# Recognizing the Catalytic Face of an L,D-Transpeptidase Domain with a Helical Minibinder

The target was an L,D-TPase (L,D-transpeptidase) catalytic domain-containing protein from Bacillota; enzymes of this family cross-link peptidoglycan in bacterial cell walls. The chemical problem posed by its surface was one of close-set contrasts. Two tryptophans, Trp56 and Trp148, offered broad aromatic surface. Lys83 and Lys85 supplied positive charge, while Glu65 and Glu136 supplied negative charge. Between them lay histidines, His140 and His142, and a glycine-rich stretch, Gly134 and Gly135, where the backbone was exposed. A binder had to match each patch without putting the wrong charge or too much bulk beside its neighbor.

Target sequence: MCGVTNPEKFEYKNGFEIDKEVKIKKPKIIIKKQKRILELWDGDILYGSYPVGLGWNPIGDKKKEGDGRTPEGEYYICIRNSKSKFYLSLGISYPNKEDGMEALNAGLIDQKTYEKIADAVNRKITPPWNTPLGGEIMIHGHGSHSDWTAGCVAVDNDIMDILWDNCPTGTPVIIEP

The binder was a 63-residue minibinder with three helices.

Starting binder sequence: QYFDEFEKRVEAAAQAHLEKNPGLSPEELIALVRRDLGITYGRKAHIANEVVLFTLHEFRLNQ

Co-folded model of the target and the binder:
């Protein structure tokens, strides 16, 4: 498949039963910012490769609220929201420990805030999103045509359906420059 | 798109600016809307940024 799997193929349809009921056992998301591609993996097997739109300021790692940049590094899906204003959304665990340490060293956050970030990451829960680092970086729908977001990763809605169906909380998300 | 009352106010402000100046950059549009509505930072600023940028995205698609 060229990278689009249609969710309406999940039910009792001749010739498509396998696609509808196949669950990815070891999901992993790799976002390649330079290529504008999101890859969905099952272990070592590439399941699909899909176009993305990034933040409006797409080059470079996110450093703070409002910079328009999409983060880079290792994350996980920390929340799932079916009532997103942009269709469905999967929350990325930005900031991670590396983001937090950089911000601490730069004086953007204090030690207490860094410790909250590190603790959330250690527990694989949602990190604090109300800090000067920003947050609420999602993979969400409403289209991959351009780099139009505040830092979120936008995909087409049919791709968002595939991600929603296969990526529970805890799914690793790697965002490469 | 399902927006609450705050988000609708942000969308309307962004649309009004775009009607007057369709060439606004993302950064310029965010600044104008946040100034109009008195939004400084925090969660409302994040929501506003997202709604402004979505509005700009939709506006450009419909040109």
């Amino acid at each position: 498949m060229c990278g689009v799997t249609n969710p309406e193929k999940f039910e009792y349809k001749n010739g498509f039963e396998i696609d509808k009921e196949v669950k990815i056992k070891k999901p992993k998301i790799i976002i390649k910012k330079q290529k504008r591609i999101l890859e969905l993996w099952d272990g070592d097997i590439l399941y699909g490769s899909y176009p993305v739109g990034l933040g409006w300021n797409p080059i470079g790692d996110k450093k703070k609220e409002g910079d328009g940049r999409t983060p880079e590094g290792e994350y996980y899906i920390c929340i799932r929201n079916s009532k997103s204003k942009f269709y469905l959304s999967l929350g990325i665990s930005y900031p991670n420990k590396e983001d937090g340490m950089e911000a601490l060293n730069a004086g953007l956050i204090d030690q207490k805030t860094y410790e909250k970030i590190a603790d959330a990451v250690n527990r694989k829960i949602t990190p604090p999103w109300n800090t000067p680092l920003g947050g609420e970086i999602m993979i969400h729908g409403h289209g991959s045509h351009s780099d139009w977001t505040a830092g979120c990763v936008a995909v087409d809605n049919d791709i968002m359906d595939i991600l929603w169906d296969n990526c529970p909380t805890g799914t690793p998300v790697i965002i490469e420059p | 798109q399902y927006f609450d009352e705050f988000e609708k106010r942000v969308e309307a402000a962004a649309q009004a600016h775009l009607e007057k100046n369709p060439g606004l950059s993302p950064e310029e549009l965010i600044a104008l809307v946040r100034r109009d509505l008195g939004i400084t930072y925090g969660r409302k600023a994040h929501i506003a940024n997202e709604v402004v940028l979505f509005t700009l995205h939709e506006f450009r698609l419909n040109q």

All structures and outcomes described here were computed, and none was measured in the laboratory.

In the starting model, helix 1 of the binder placed Glu7 in a salt bridge with target Lys85. Helix 2 set Pro26 and Glu27 against Trp56 and paired Arg34 with Glu65. Helix 3 carried most of the interface: Arg43 paired with Glu136, Asn49 hydrogen-bonded to Glu65, Glu50 paired with Lys85, Leu53 lay against Trp56, Thr149 and Ala150, and Phe54 met Phe86, His142 and Trp148. Each trial below changed the best design so far, called the baseline.

## 1. Glu27Lys

Binder residue Glu27, on helix 2, rested against target Trp56. The mutation reversed its charge. The predicted effect was neutral, and the baseline stayed as it was. Lys27 still lay against Trp56, which suggests that the contact depended little on the sign of the charge.

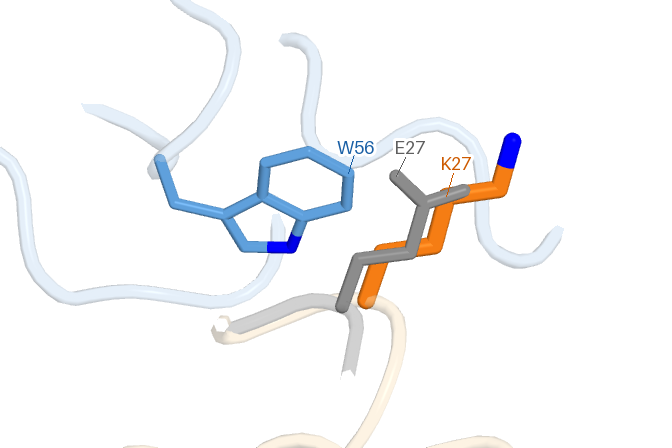
Glu27Lys beside target Trp56, with the old side chain in gray, the new one in orange and the target's residue in blue. These views use one predicted model apiece and draw its polar contacts as dashes; a bond that most other predictions lack is treated as absent in the text.

## 2. His46Glu

His46, on helix 3, packed against target Glu136. The mutation put an acid in its place. It was predicted to stabilize the complex by a large margin and became the new baseline. Glu46 formed a salt bridge with target Lys62 and a hydrogen bond to the backbone of Gly135, while also touching Gly134 and Glu136. These polar contacts probably outweighed the cost of sitting near Glu65, a like charge.

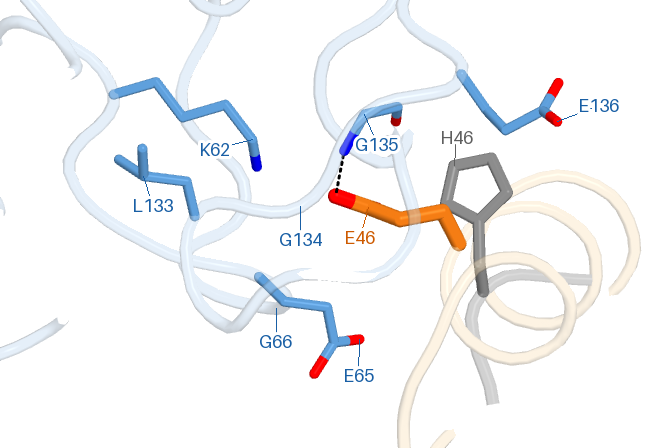
His46Glu, shown with target residues Lys62, Glu65, Gly66, Leu133, Gly134, Gly135 and Glu136.

## 3. Glu11Gln

Glu11, on helix 1, made only marginal contact with target Lys85. The mutation kept the side chain's approximate size but removed its charge. It scored far below the baseline, which was retained. Gln11 had no lasting contact with the target, and on helix 3 Ala45 lost its contact with Glu65, while Glu46 and Ile47 lost theirs with Glu136. Losing a negative charge near a lysine was a plausible part of the cause, but so slight a starting contact does not explain the size of the drop.

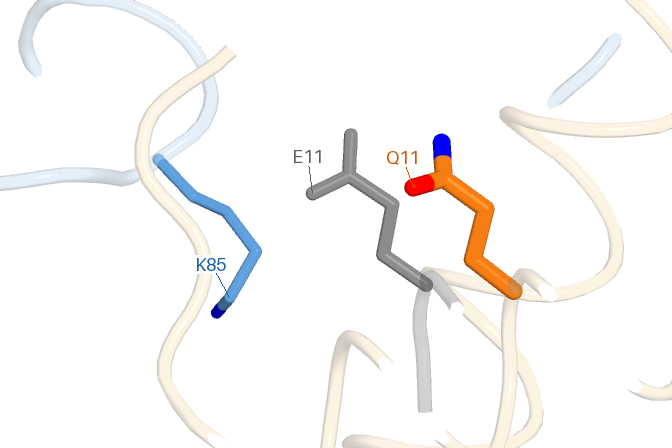
Glu11Gln beside target Lys85.

## 4. Asn49Arg

Asn49, on helix 3, hydrogen-bonded to target Glu65. The mutation introduced a longer, positively charged side chain. It was expected to hurt badly, and the baseline was kept. The model did not settle on a reliable placement for the variant, so its new contacts cannot be read. Arginine's charge should suit Glu65, so its greater size is the likelier difficulty.

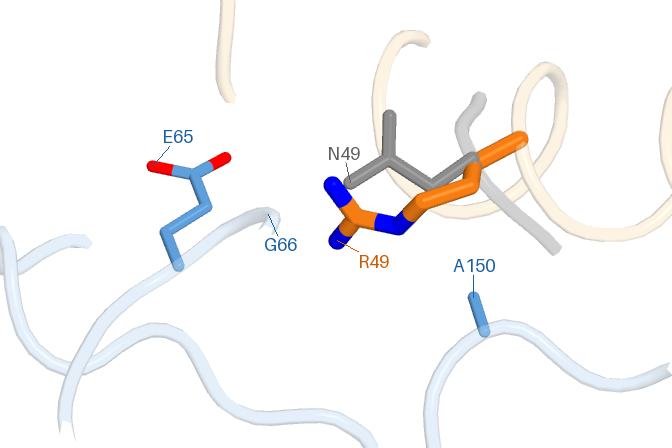
Asn49Arg near target residues Glu65, Gly66 and Ala150.

## 5. Glu46Asn

In the baseline, Glu46 paired with target Lys62, hydrogen-bonded to the backbone of Gly135, and lay close to the like-charged Glu65. The mutation replaced the acid with a neutral amide. The variant scored far above the baseline and took its place. Asn46 hydrogen-bonded to Glu136 and to the backbone of Trp129 and Gly135, and it still packed against Gly134. The salt bridge with Lys62 was gone, as were Ala45's contact with Glu65 and Leu53's with Trp148. A neutral polar group probably suited this spot better because it avoided repulsion from the nearby glutamates.

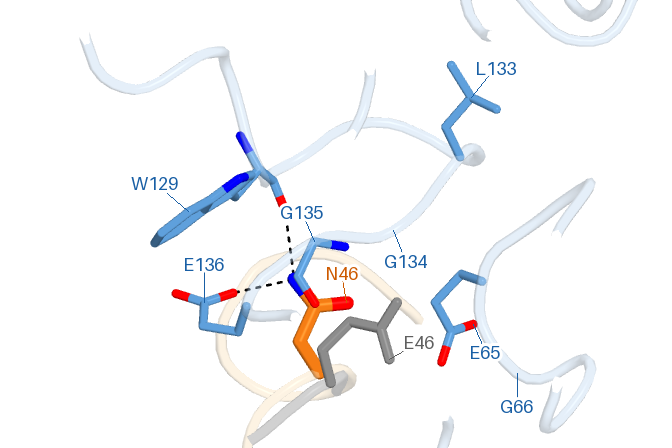
Glu46Asn among target residues Glu65, Gly66, Trp129, Leu133, Gly134, Gly135 and Glu136.

## 6. Val52Ala

Val52, on helix 3, had no lasting contact with the target. The mutation trimmed its side chain. No real change was predicted, and the baseline stood. Ala52 likewise made no lasting contact, in keeping with a position that takes little direct part in recognition.

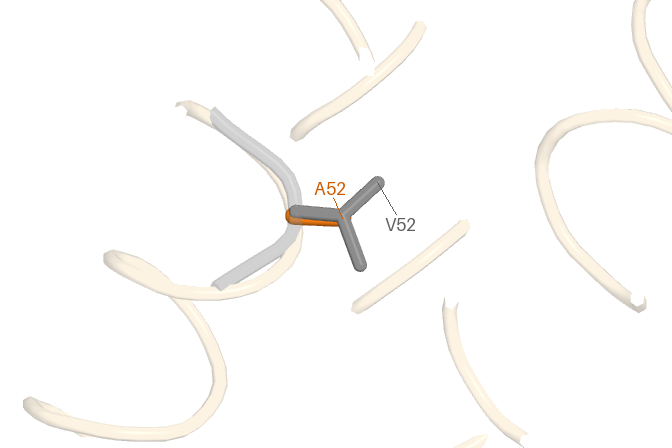
Val52Ala on helix 3, with no target residue close enough to be drawn.

## 7. Ile30Val

Ile30, on helix 2, only grazed target Trp56. The mutation shortened this hydrophobic side chain slightly. The variant scored level with the baseline, which was not replaced. Val30 lost even that marginal contact, so the interface probably drew little from it.

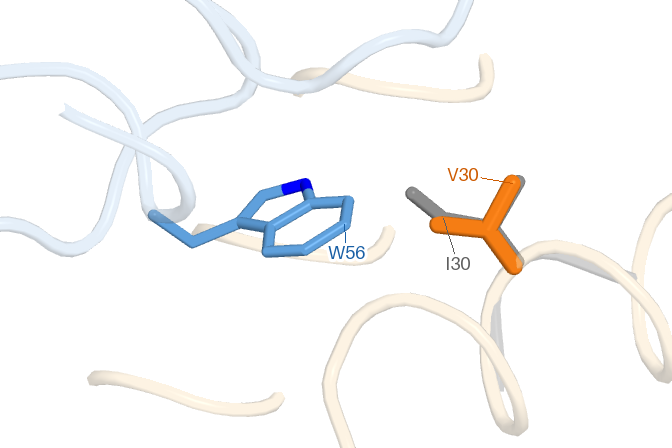
Ile30Val near target Trp56.

## 8. Glu27Ala

Trial 8 returned to Glu27, still resting against target Trp56. The mutation removed both its charge and most of its length. It was expected neither to help nor to hurt, and the baseline remained. Ala27 kept a contact with Trp56, so a small uncharged residue appeared to be enough here.

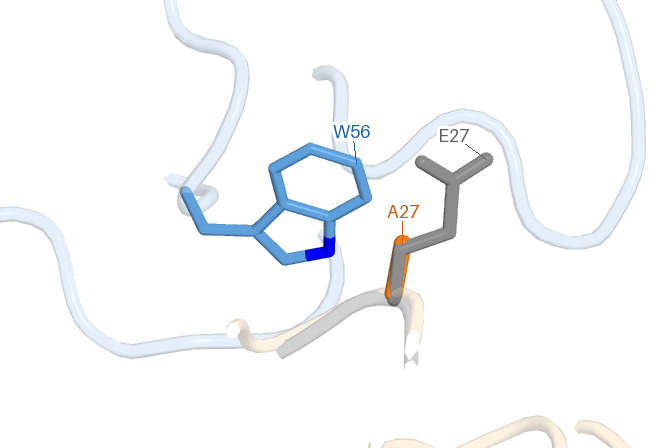
Glu27Ala beside target Trp56.

## 9. Ser25Thr, Glu27Ala, Tyr41Gly and Leu53Ala

Four mutations were made together. Ser25, in a loop, had no lasting target contact. Glu27 lay against Trp56. Tyr41, in another loop, came only marginally near Glu65 and Pro132. Leu53, on helix 3, packed against Trp56, Thr149 and Ala150.

The combination was predicted to stabilize the complex, a clear gain though not a large one, and it became the new baseline. Ala53 touched Trp148, Thr149 and Ala150, no longer reaching Trp56, while Ala27 stayed on Trp56. Thr25 and Gly41 made no lasting contact, and Ala45 regained its contact with Glu65. Less bulk at positions 41 and 53 may have allowed a better fit. However, Glu27Ala alone had been neutral, and the other three were never tested singly, so the credit cannot be assigned.

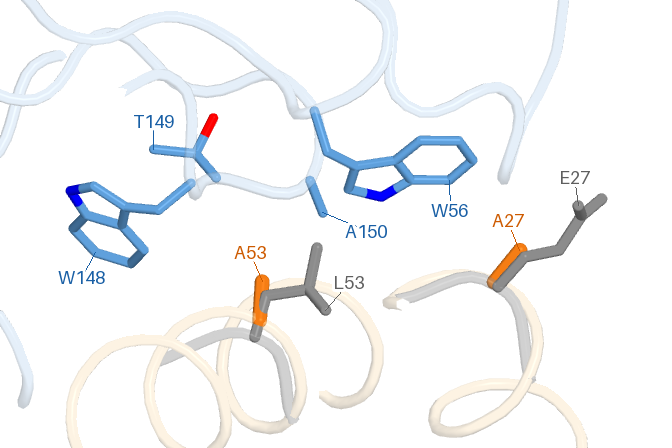
Leu53Ala and Glu27Ala, shown with target residues Trp56, Trp148, Thr149 and Ala150.

## 10. Glu7Thr, Pro26Val, Ile47Pro and Phe54Leu

Again four mutations were combined. Glu7 packed against target Lys85, Pro26 against Trp56, and Ile47 came marginally near Glu136. Phe54 met Lys85, Phe86, His142 and Trp148. The predicted effect was strongly negative, and the baseline was unchanged. The model gave no reliable placement, leaving the new contacts unknown. Proline tends to disrupt helices, so Ile47Pro on helix 3 is a reasonable suspect, but the trial does not separate it from the loss of Glu7's charge or Phe54's aromatic ring.

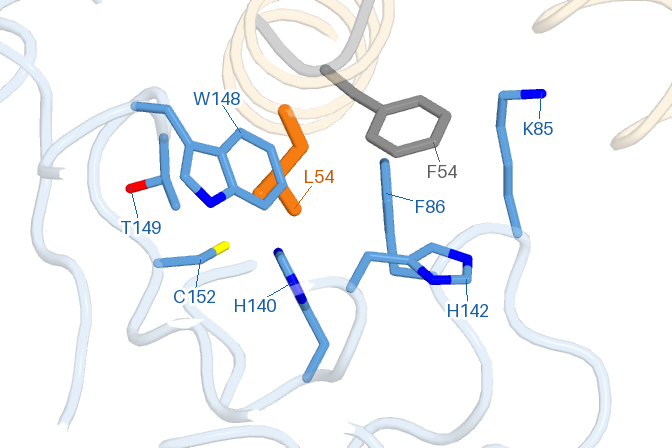
Phe54Leu laid onto the earlier design's pose, with target residues Lys85, Phe86, His140, His142, Trp148, Thr149 and Cys152.

## 11. His57Phe

His57, on helix 3, packed against target Trp148. The mutation exchanged one aromatic ring for another. The variant was predicted to match the baseline, which was kept. Phe57 also packed against Trp148, although nearby Phe54 lost its contact with Lys85. Preserved aromatic character probably accounts for the small effect.

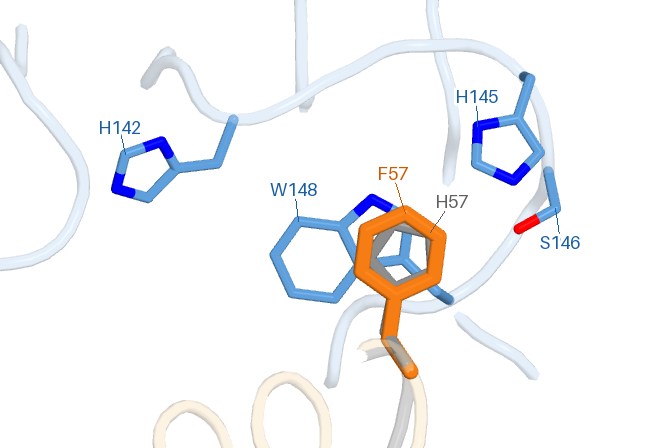
His57Phe near target residues His142, His145, Ser146 and Trp148.

## 12. Pro26Val, Ala27Met, Gly42Leu and Asn49Arg

Pro26 and Ala27 both touched target Trp56, Gly42 made marginal contact with Trp129 and Asn130, and Asn49 hydrogen-bonded to Glu65. All four were mutated. The variant was predicted to destabilize the complex severely, and the baseline held.

This time the placement was reliable. Val26 and Met27 stayed on Trp56, Leu42 was marginal, and Arg49 formed a salt bridge with Glu65 while packing against Trp56 and Gly66. Yet Arg34 lost its own salt bridge with Glu65, Glu11 lost its pairing with Lys85, and Arg43 left Trp129. New contacts by Glu7 and Glu50 with Lys85, and by Ile30 with Trp56, did not compensate. One inference is that the bulkier Arg49 displaced existing pairings, though its share of the loss cannot be isolated.

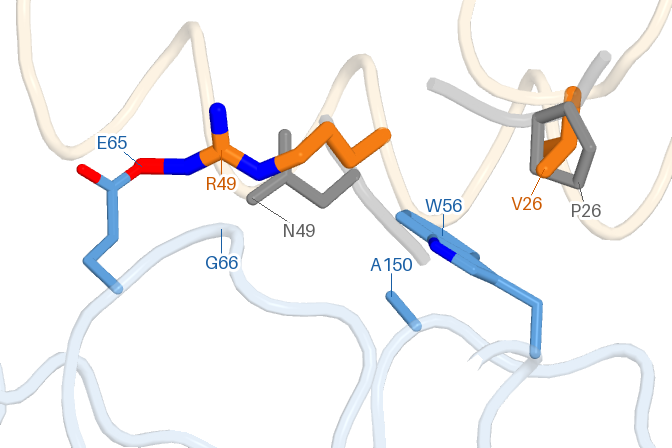
Asn49Arg and Pro26Val, with target residues Trp56, Glu65, Gly66 and Ala150.

## 13. Asn46Phe

Asn46 hydrogen-bonded to target Glu136 and to the backbone of Trp129 and Gly135. The mutation substituted a large aromatic ring. It scored below the baseline, which stayed in place. Phe46 packed broadly against Glu65, Trp129, Gly134, Gly135 and Glu136, but it could not supply the side-chain hydrogen bonds, the likely reason for the decline. Arg43 also lost its packing on Asn130 and Glu136, and Ala45 its contact with Glu65.

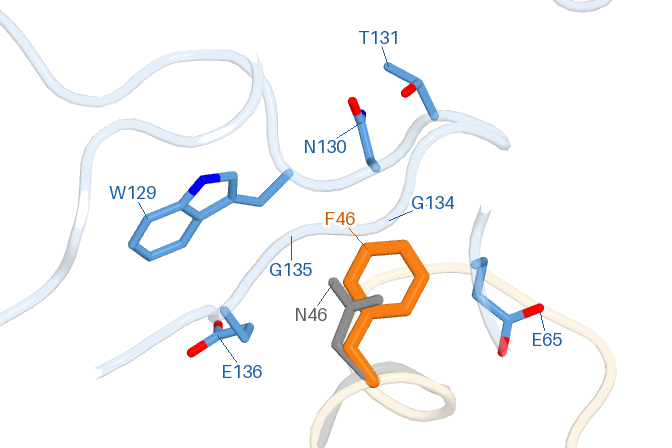
Asn46Phe among target residues Glu65, Trp129, Asn130, Thr131, Gly134, Gly135 and Glu136.

## 14. Ala27Lys, Arg34Val, Arg43Thr and Ala53Lys

Ala27 lay on target Trp56. Arg34 paired with Glu65, and Arg43 paired with Glu136 while packing against Trp129 and Asn130. Ala53 touched Trp148, Thr149 and Ala150. With all four mutated, the variant was expected to hurt binding greatly, and the baseline survived. No trustworthy placement emerged. Removing two arginines that faced acidic target residues is a likely contributor, although Ala53Lys may also have mattered.

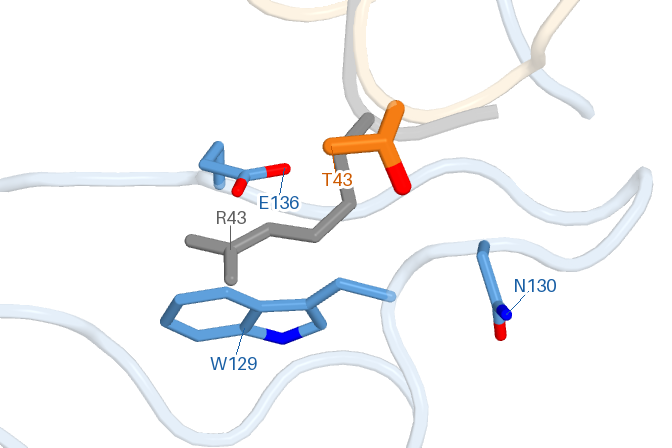
Arg43Thr laid onto the earlier design's pose, with target residues Trp129, Asn130 and Glu136.

## 15. Asn46Arg

Asn46 was tested once more, its hydrogen bonds to Glu136 and to the backbone of Trp129 and Gly135 now facing replacement by a long, positively charged side chain. The predicted effect was negative, a plain loss, and the baseline was retained. Arg46 formed a salt bridge with Glu136 and hydrogen bonds to Asn130 and the backbone of Trp129, but not to that of Gly135. Arg43 lost its packing on Trp129 and Asn130, though its backbone gained a hydrogen bond to Asn130. The larger side chain probably crowded its neighbor, so that opposite charge alone was not enough.

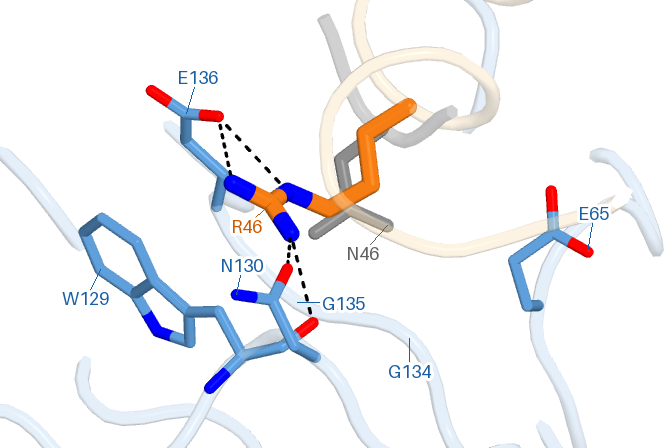
Asn46Arg near target residues Glu65, Trp129, Asn130, Gly134, Gly135 and Glu136.

## 16. Glu7Lys, Arg43Lys, Glu50Ala and Ala53Pro

Glu7 packed against target Lys85, and Arg43 held Glu136, Trp129 and Asn130. Glu50 hydrogen-bonded to His140 and to the backbone of Ala150, and Ala53 touched Trp148, Thr149 and Ala150. The four mutations together scored far below the baseline, which stood.

Lys7 had no lasting contact. Lys43 kept the salt bridge with Glu136 but lost Trp129 and Asn130. Ala50 was left with marginal contacts, and Pro53 touched Trp56, Thr149 and Ala150. Asn46 lost its contacts with Gly134 and Gly135, while Glu58 gained a hydrogen bond to His142. Placing Lys7 near Lys85 and removing Glu50's polar group both plausibly hurt, but their shares remain unknown.

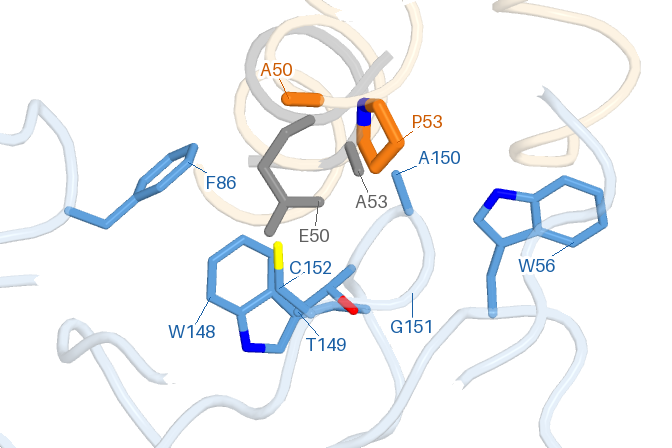
Glu50Ala and Ala53Pro, with target residues Trp56, Phe86, Trp148, Thr149, Ala150, Gly151 and Cys152.

## 17. Ala27Phe

Ala27 lay against target Trp56, and the mutation gave it a large aromatic ring. The variant scored on a par with the baseline, which was not replaced. Phe27 packed against Trp56 as well, so added aromatic surface apparently brought no further benefit.

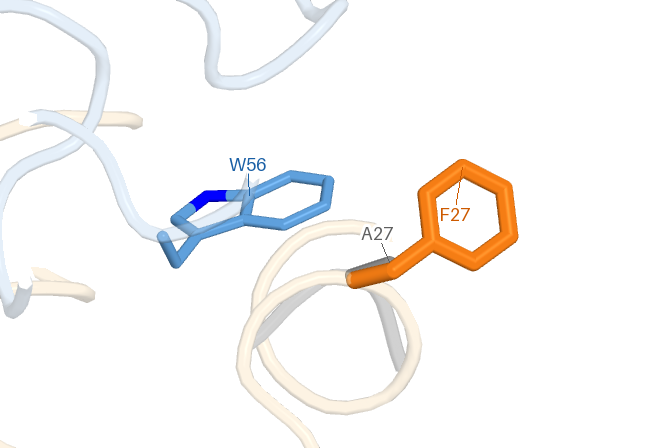
Ala27Phe beside target Trp56.

## The final design

The best design was the baseline established in trial 9. It differed from the start by Ser25Thr, Glu27Ala, Tyr41Gly, His46Asn and Leu53Ala, and was predicted to be far better.

Final binder sequence: QYFDEFEKRVEAAAQAHLEKNPGLTPAELIALVRRDLGITGGRKANIANEVVAFTLHEFRLNQ

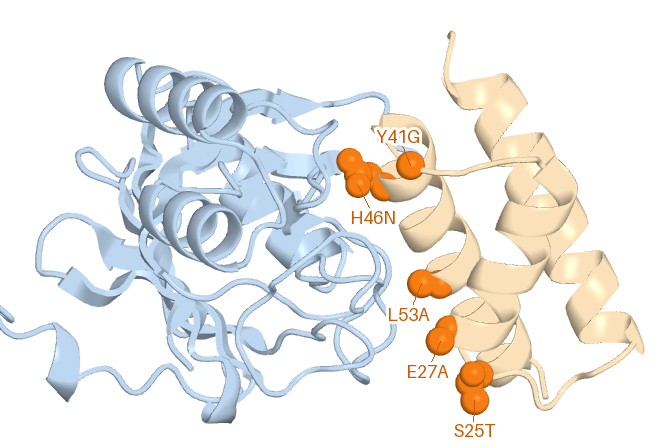
The whole final complex, with the target in pale blue, the binder in pale orange and the side chains that differ from the start as orange spheres.

## What this target wants from a binder

The predictions favored a helix 3 that carried most of the interface with compact, polar and aromatic residues, each matched to its patch. Position 46 gave the clearest lesson. Asparagine, small, neutral and able to hydrogen-bond, was preferred near Glu136 and Gly135; glutamate had improved on histidine but fell well short of asparagine, and phenylalanine and arginine were both worse. Filling the space or adding an opposite charge did not replace that fit.

Position 49 also favored asparagine, facing Glu65. Arginine there did badly alone and again in combination, even when it formed a salt bridge. Near Lys85, the predictions favored keeping acids on helix 1: Glu11 lost heavily when only its charge was removed, while the case for Glu7 rests on combined mutations. Arg34 facing Glu65, Arg43 facing Glu136, and Glu50 near His140 and Ala150 also appear worth keeping, with the same reservation.

Against Trp148, an aromatic residue at position 57 sufficed, whether histidine or phenylalanine. Phe54 probably deserves to stay, though it was changed only alongside others. Alanine at position 53 belonged to a successful combination, so its own value is unproven.

Position 27, against Trp56, was tolerant: glutamate, lysine, alanine and phenylalanine performed alike in single changes. Positions 30 and 52 also accepted small hydrophobic trims. The predictions therefore advise against spending effort there, and against bulk at position 46 or 49, loss of acid near Lys85, and, more tentatively, proline within helix 3.